# Shaping a minibinder against a DUF1990 domain-containing protein

A leucine on a strand of the target, a DUF1990 domain-containing protein, offers a binder both a greasy side chain to cover and a backbone to hydrogen-bond with. Our 84-residue minibinder approaches it with helices 3 and 4.

Target sequence: MPRGYNVDRNRILLGRGENTWRAAVKAIRTWQMFNMPWIRLYSPSAPIQVGTGVAILVQHFGFYSLNAARIVYVVDENGTVARYGFAYGTLAEHAESGEERFTVEWNRSQDEVWYDILAFSRPQKMLARVGYPLSRMLQKRFTEGSKAAMLRAASAK

Starting binder: MSEMAERVLSRARELFRRLLGAPWREVARGARELAREFKREGVTEEELVAAHLAFAEDTDRNYNPEEQRLGIRFFNVVFRAVRR

The two are predicted to dock like this:
């Protein structure tokens, strides 16, 4: 864990069973964790692989910011707890920036499917290349919206 | 990337390089002037976004963190001015 980073973790139960797991994985592959009215993801057909670049348009009152990020690692694990997802980071990895990890998990022993957001950020610099300075309120709005979007995607057929 | 998006990238890179070290007001003015040209030339939002992503990758490779932040600000001025 890098020193000087804040770690924020948010989780939500998506449901139970293999069908929920398959829907959750598909939701990650189709970028549904960004399905919110105030966020637009460019290149929504981009493959989930290391090096994939994405552009994220964040809109709020009278202001837009266009942010670039790149997938830095992929999570694809099988076992008693299956996991799928990825982490992205800002393209200026040496500047004050954040890394965010989006995973779904299937705990087979309890038959639970979870969505997990893990965010690393550097509070001392107060400047993130992704989206420019976002308030903590905006960050919380993102995580709540993302959890809701994934719940919708995992519940739909 | 389309030929138009490649031209947008090339012109943004060149202008940003020339303005590196100038006061912010001059950098921002250059960005707005470039945006007006892009608007006249019919640059689409998709082309602008593709150029932005490539520009961010280029600045990540070629500039220090302070310059990278300036590049993001610069291209965001271009982006917003084209959308007006």
């Amino acid at each position: 864990m890098p020193r000087g980073y804040n770690v924020d973790r948010n989780r939500i139960l998506l449901g139970r069973g293999e069908n929920t797991w398959r829907a959750a994985v598909k939701a990650i592959r189709t970028w549904q964790m960004f399905n919110m009215p105030w966020i637009r993801l460019y290149s929504p057909s981009a493959p989930i692989q290391v090096g994939t670049g994405v552009a994220i348009l964040v809109q709020h009152f009278g202001f837009y910011s266009l942010n670039a990020a790149r997938i830095v690692y992929v999570v694809d694990e099988n076992g008693t707890v299956a996991r799928y997802g990825f982490a992205y980071g800002t393209l200026a990895e040496h500047a004050e920036s954040g890394e965010e990890r989006f995973t779904v998990e299937w705990n087979r022993s309890q038959d639970e499917v979870w969505y997990d957001i893990l965010a690393f950020s550097r509070p001392q610099k107060m400047l993130a290349r992704v989206g420019y300075p976002l308030s903590r309120m905006l960050q919380k709005r993102f995580t709540e919206g993302s959890k809701a979007a994934m719940l919708r995607a995992a519940s739909a057929k | 990337m389309s030929e138009m998006a490649e031209r947008v990238l090339s012109r943004a890179r060149e202008l940003f390089r020339r303005l590196l070290g100038a006061p912010w007001r001059e950098v921002a003015r250059g960005a707005r002037e470039l945006a007006r040209e892009f608007k006249r030339e019919g640059v689409t939002e998709e082309e602008l976004v593709a150029a932005h992503l490539a520009f961010a990758e280029d600045t990540d490779r070629n500039y220090n963190p302070e310059e990278q932040r300036l590049g993001i600000r610069f291209f965001n001025v271009v982006f917003r001015a084209v959308r007006r």

All structures and binding effects here are computed, so experiments might tell a different story. Each variant makes one or more replacements in the template, the best design so far, and is compared with it.

## 1. His52Val + Ala56Asn

On binder helix 3, His52 rests against target Leu66, while Ala56 grazes target Ala68 and Leu91. What happens with valine and asparagine in their places?

Prediction: The pair is computed to be unfavorable, and the template stays. No reliable bound arrangement emerges. Both newcomers suit helices poorly, which may matter, but their effects cannot be separated.

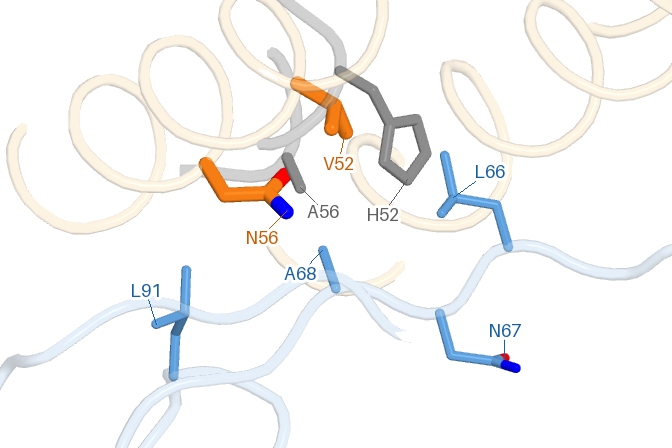
His52Val + Ala56Asn near target Leu66, Asn67, Ala68 and Leu91, with old side chains gray, new ones orange and target residues blue. Each close-up shows one of several predicted models, with close polar atoms joined by dashes; the text counts only contacts that most of the models share.

## 2. Ile72His

Ile72, on binder helix 4, has no lasting contact with the target. What does histidine do here?

Prediction: This replacement is computed to be favorable and enters the template. His72 lies against target Asn67, and binder His52 now reaches target Asn67 and Ala68, although binder Gln68 loosens from target Ala92. A polar ring plausibly suits the asparagine's amide better than a hydrocarbon does.

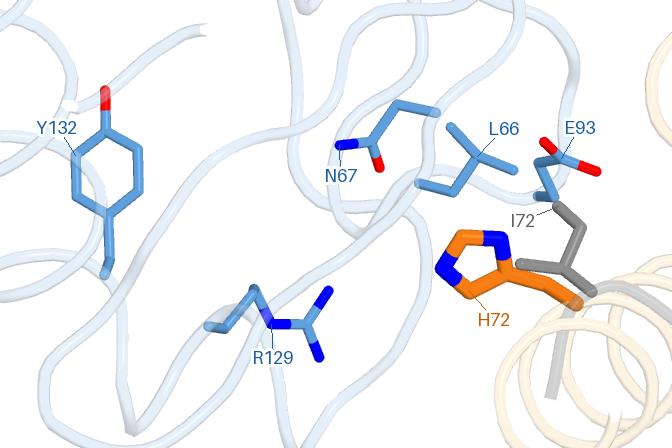
Ile72His with target Leu66, Asn67 and Glu93.

## 3. Asn76Ser + Phe79His

On binder helix 4, Asn76 touches target Leu66 and hydrogen-bonds to its backbone, while Phe79 covers target Leu57 and Leu66. How do serine and histidine compare?

Prediction: Together they are computed to be strongly unfavorable and are dropped. The binder cannot be placed with confidence. Serine may be too short for the backbone bond, and histidine too polar for the leucines; either or both could be responsible.

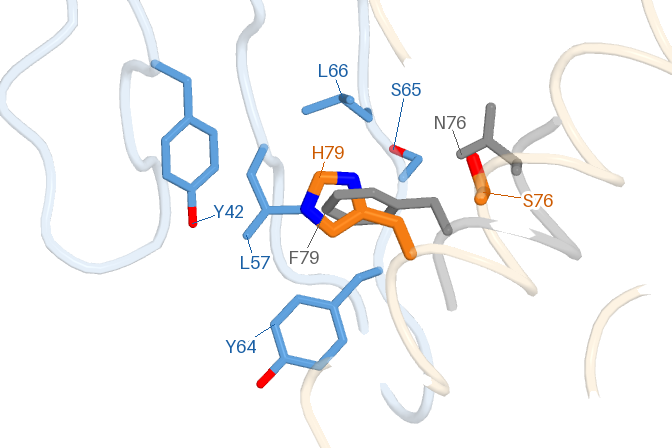
Asn76Ser + Phe79His with target Leu57, Tyr64 and Leu66.

## 4. Arg69Thr

Arg69, on binder helix 4, lies against target Lys125, positive charge beside positive charge. What follows from an uncharged threonine?

Prediction: The effect is computed to be neutral, so Arg69 remains. Thr69 finds no steady partner, the binder shifts, and its His52 leaves target Asn67 and Ala68. Lost packing may offset any relief from repulsion.

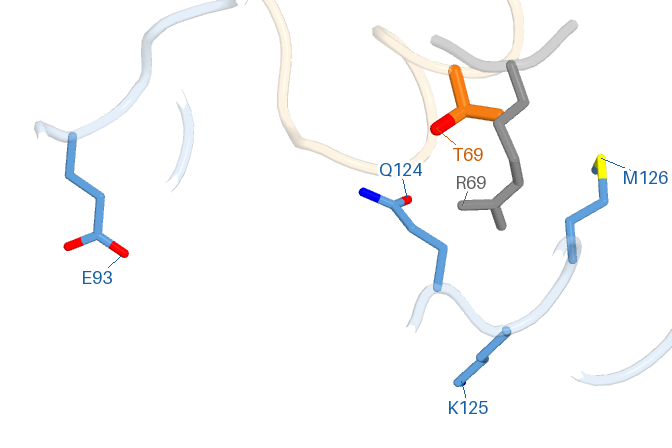
Arg69Thr with target Glu93, Gln124, Lys125 and Met126.

## 5. Ala56Ile

Binder Ala56 only brushes target Ala68 and Leu91 from helix 3. How does a larger hydrophobic residue, isoleucine, fare?

Prediction: Isoleucine is computed to be strongly unfavorable, and alanine stays. With no dependable complex, contacts cannot explain why. A side chain branching right beside the backbone may crowd the interface or strain the helix.

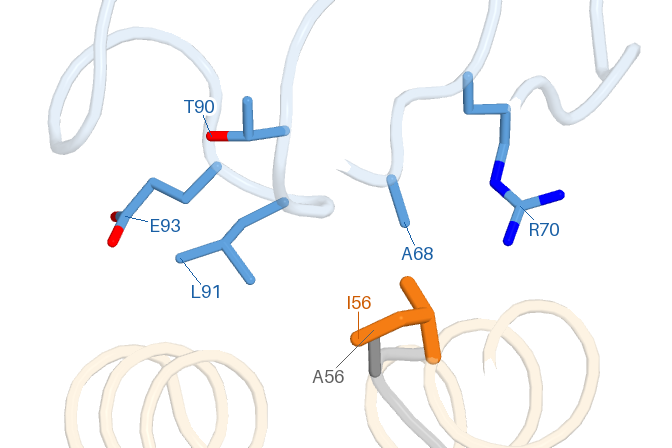
Ala56Ile with target Ala68, Arg70 and Leu91.

## 6. Glu57Gln

Glu57, on binder helix 3, leans on target Arg70 and forms a salt bridge with it. What if glutamine keeps the shape but removes the charge?

Prediction: Removing the charge is computed to be neutral, and the template is unchanged. Gln57 merely skims target Leu91, while binder Val49 gains contact with target Leu66. The bridge may be worth little, as is common where water competes for charges.

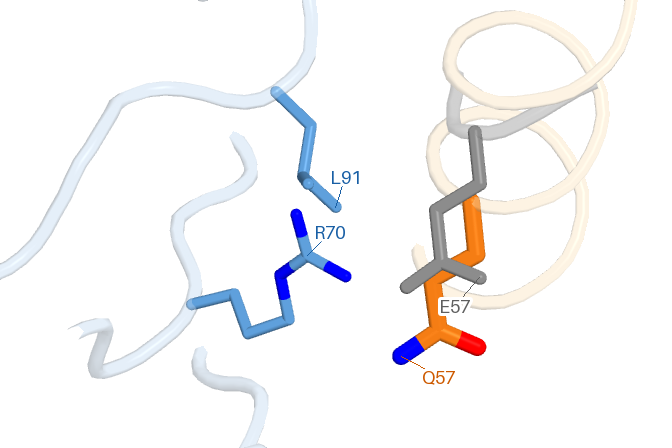
Glu57Gln with target Arg70 and Leu91.

## 7. Gln68Leu + His72Ile

On binder helix 4, Gln68 lightly touches target Ala92 and Glu93, and His72 meets target Asn67. What comes of making both positions hydrophobic?

Prediction: This variant is computed to be strongly unfavorable and is set aside. No convincing binding geometry appears. Undoing the earlier gain from His72 probably contributes, though Leu68 may add its own cost.

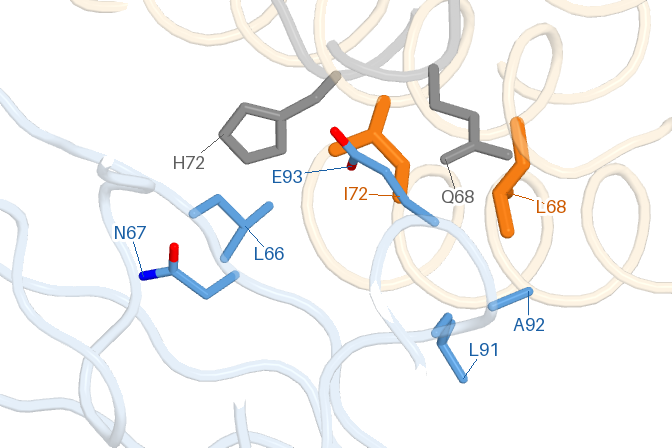
Gln68Leu + His72Ile with target Asn67, Ala92 and Glu93.

## 8. His52Phe

From helix 3, binder His52 spans target Leu66, Asn67 and Ala68. Does it matter if its ring becomes that of phenylalanine?

Prediction: The exchange is computed to be strongly favorable, giving a new template. Phe52 keeps those neighbors and adds target Ala55. Binder His72 also gains hydrogen bonds to target Asn67 and the Leu66 backbone. A larger, nonpolar ring likely fills this mostly hydrophobic patch better and helps seat the neighboring helix.

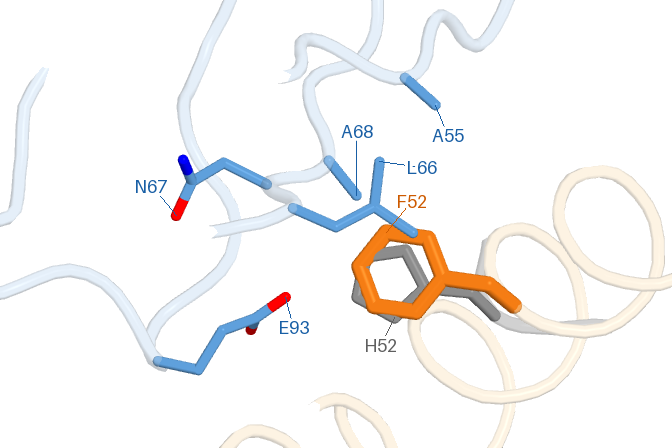
His52Phe with target Ala55, Leu66, Asn67 and Ala68.

## 9. Glu57Trp

Binder Glu57 still pairs with target Arg70. What would a bulky tryptophan do at this spot on helix 3?

Prediction: Tryptophan is computed to be neutral and is not kept. It lies against target Arg70 and Leu91, apparently trading the salt bridge for packing of similar worth.

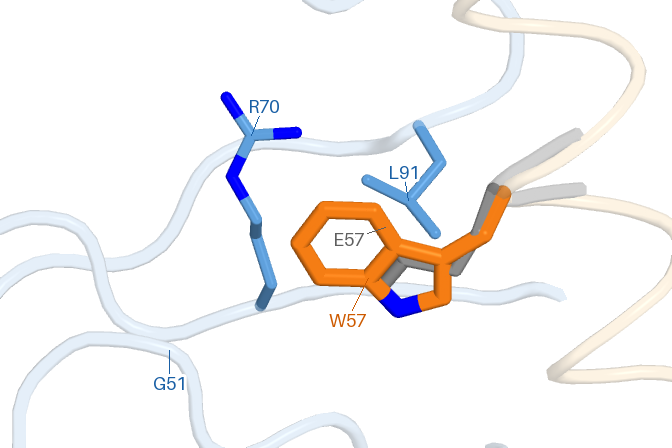
Glu57Trp with target Gly51, Arg70 and Leu91.

## 10. Ala56Met

In the current template, Ala56 on binder helix 3 sits against target Leu91. How is a long, flexible methionine received?

Prediction: The result is computed to be neutral, leaving alanine in place. Met56 contacts target Ala68 and Ala92 instead. Unlike isoleucine, methionine is unbranched and comfortable in helices, which may explain the tolerance, although the template has also changed since that variant.

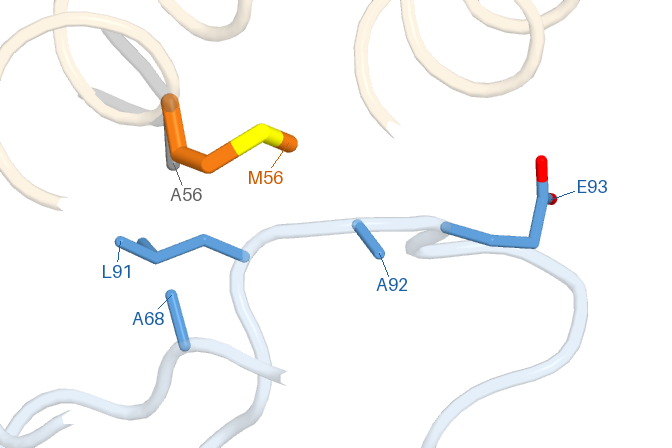
Ala56Met with target Ala68, Leu91 and Ala92.

## 11. Glu57Met

Suppose methionine goes one step along binder helix 3, replacing Glu57 and its salt bridge to target Arg70. What then?

Prediction: This too is computed to be neutral, and the template stands. Met57 skims target Gly51, Gly53, Arg70 and Leu91, and binder Leu53 and Arg80 lose some packing. Binder Asp60 takes over the bridge to target Arg70, perhaps compensating.

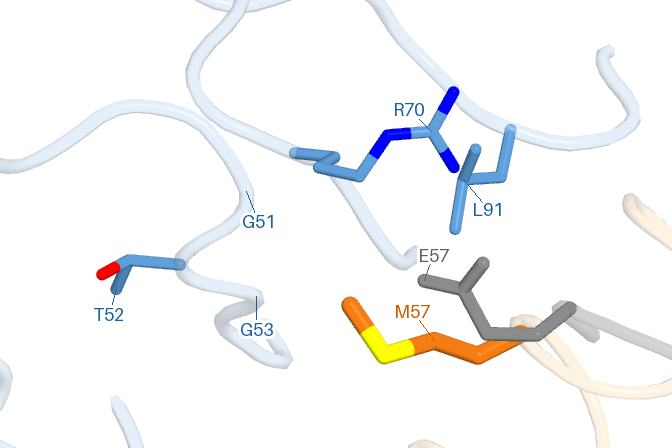
Glu57Met with target Gly51, Gly53, Arg70 and Leu91.

## 12. Leu53Trp + Phe79Tyr

Leu53, on binder helix 3, covers target Gly53, Val54, Ala55 and Ala68. Phe79, on helix 4, meets target Leu57, Tyr64 and Leu66. What does enlarging both do?

Prediction: The combination is computed to be unfavorable and is discarded. Trp53 exchanges target Ala68 for Arg70 and Leu91 and hydrogen-bonds to the target's Val54 backbone. However, binder Tyr79 and Arg80 no longer rest on target Tyr64, and binder Phe52 loses target Ala55. The added bulk may disturb existing packing, but neither replacement can be blamed alone.

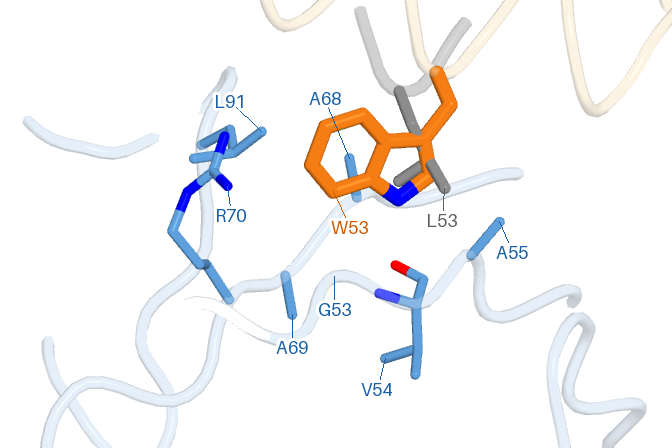
Leu53Trp with target Gly53, Val54, Ala55, Arg70 and Leu91.

## 13. Leu53Thr

Binder Leu53 still covers target Gly53, Val54, Ala55 and Ala68. How does a smaller, more polar threonine serve there?

Prediction: Threonine is computed to be unfavorable, so leucine remains. Thr53 hardly reaches target Ala55, and binder Phe52 loses that residue. Small target side chains make a low surface, which probably calls for leucine's nonpolar reach.

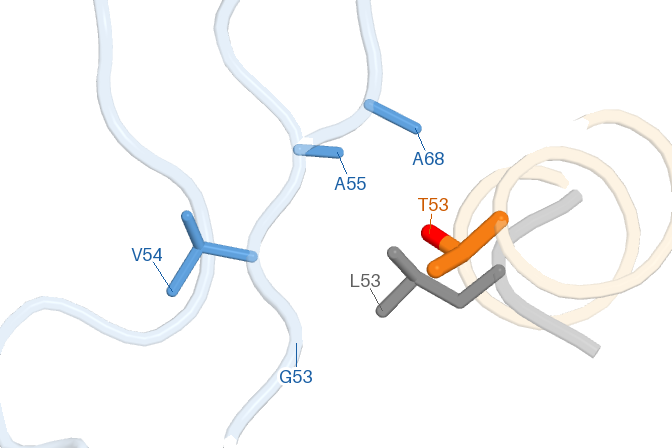
Leu53Thr with target Gly53, Val54, Ala55 and Ala68.

## 14. Glu66Ala

Glu66, on binder helix 4, has no regular partner on the target. Does trimming it to alanine make a difference?

Prediction: The trim is computed to be neutral and is not adopted. Ala66 is likewise unengaged. The salt bridge between binder Glu57 and target Arg70 disappears, again suggesting that it is dispensable.

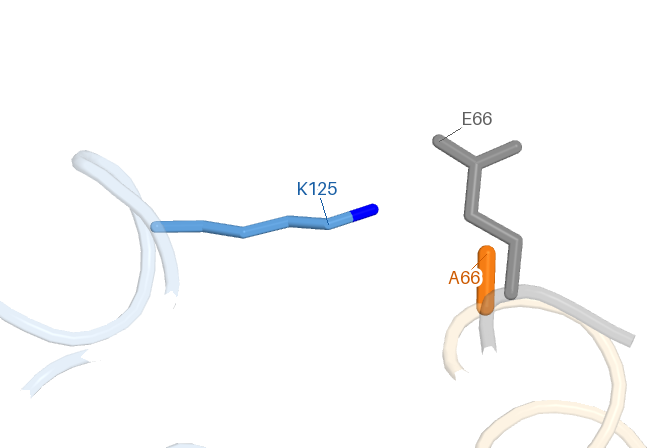
Glu66Ala with target Lys125.

## 15. Val49Leu + Asp60Glu

On binder helix 3, Val49 rests on target Tyr42, while Asp60 grazes target Leu91 and Ala92. What happens when each grows by one carbon?

Prediction: The pair is computed to be favorable and becomes the template. Leu49 spans target Tyr42 and Leu66, and Glu60 forms a salt bridge with target Arg70. Binder Glu46, Ala50 and Leu53 gather on target Tyr42 as binder Glu45 releases it, and Leu53 leaves target Ala55. Extra reach with unchanged chemistry seems to help, though neither replacement is tested alone.

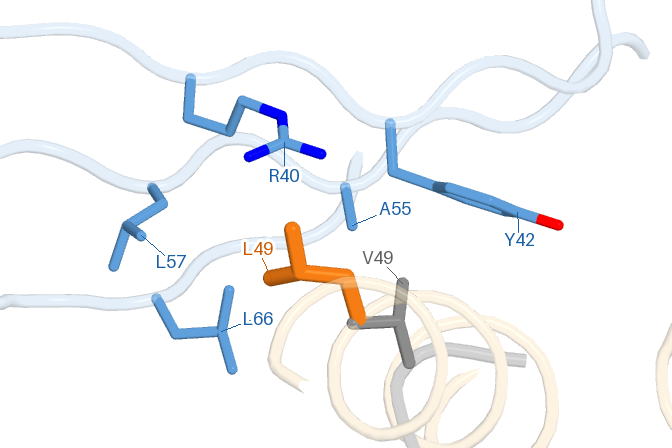
Val49Leu with target Tyr42, Leu57 and Leu66.

## 16. Ala56Gly

Binder Ala56 now makes only glancing contact with target Ala68 and Leu91. What if its methyl group is removed?

Prediction: Glycine is computed to be strongly unfavorable, and the template holds. Gly56 still brushes target Leu91, so contacts explain little. Glycine's flexibility probably destabilizes helix 3, consistent with helix-friendly alanine and methionine being tolerated here while isoleucine is not.

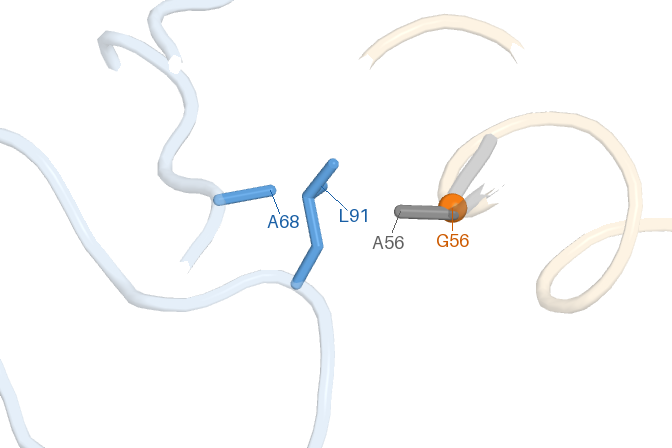
Ala56Gly with target Ala68 and Leu91.

## What this target wants

The best design is variant 15, carrying Val49Leu + His52Phe + Asp60Glu + Ile72His. Relative to the start, it is computed to be strongly favorable, with a confidently predicted interface.

Final binder: MSEMAERVLSRARELFRRLLGAPWREVARGARELAREFKREGVTEEELLAAFLAFAEDTERNYNPEEQRLGHRFFNVVFRAVRR

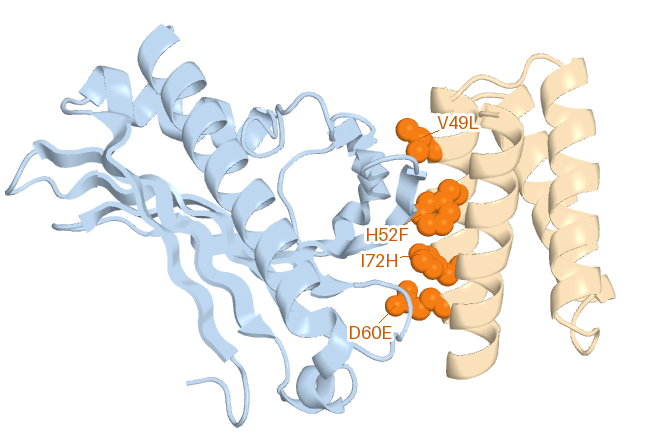
The whole final complex, with the target pale blue, the binder pale orange and side chains that differ from the start as orange spheres.

The predictions favor nonpolar cover for the target's strands. Binder Phe52 lies over target Ala55 and Leu66 through Ala68, binder Leu53 over target Tyr42, Gly53 and Val54, and binder Phe79 over target Leu57, Tyr64 and Leu66. Binder Leu49, reaching target Tyr42 and Leu66, is favored together with Glu60, which pairs with target Arg70.

They also favor polar partners along binder helix 4: His72 for target Asn67, and both His72 and Asn76 for the target's Leu66 backbone. Binder Arg80 and Arg83 hydrogen-bond with target Tyr64, and binder Glu45 pairs with target Arg40, though no variant tests these positions.

Binder position 57 accepts varied chemistry, and the replacements at 66 and 69 change little. The predictions argue against glycine or isoleucine at 56, where alanine suffices, against threonine at 53, and against the paired changes that disturb Asn76 and Phe79 or enlarge Leu53 and Phe79.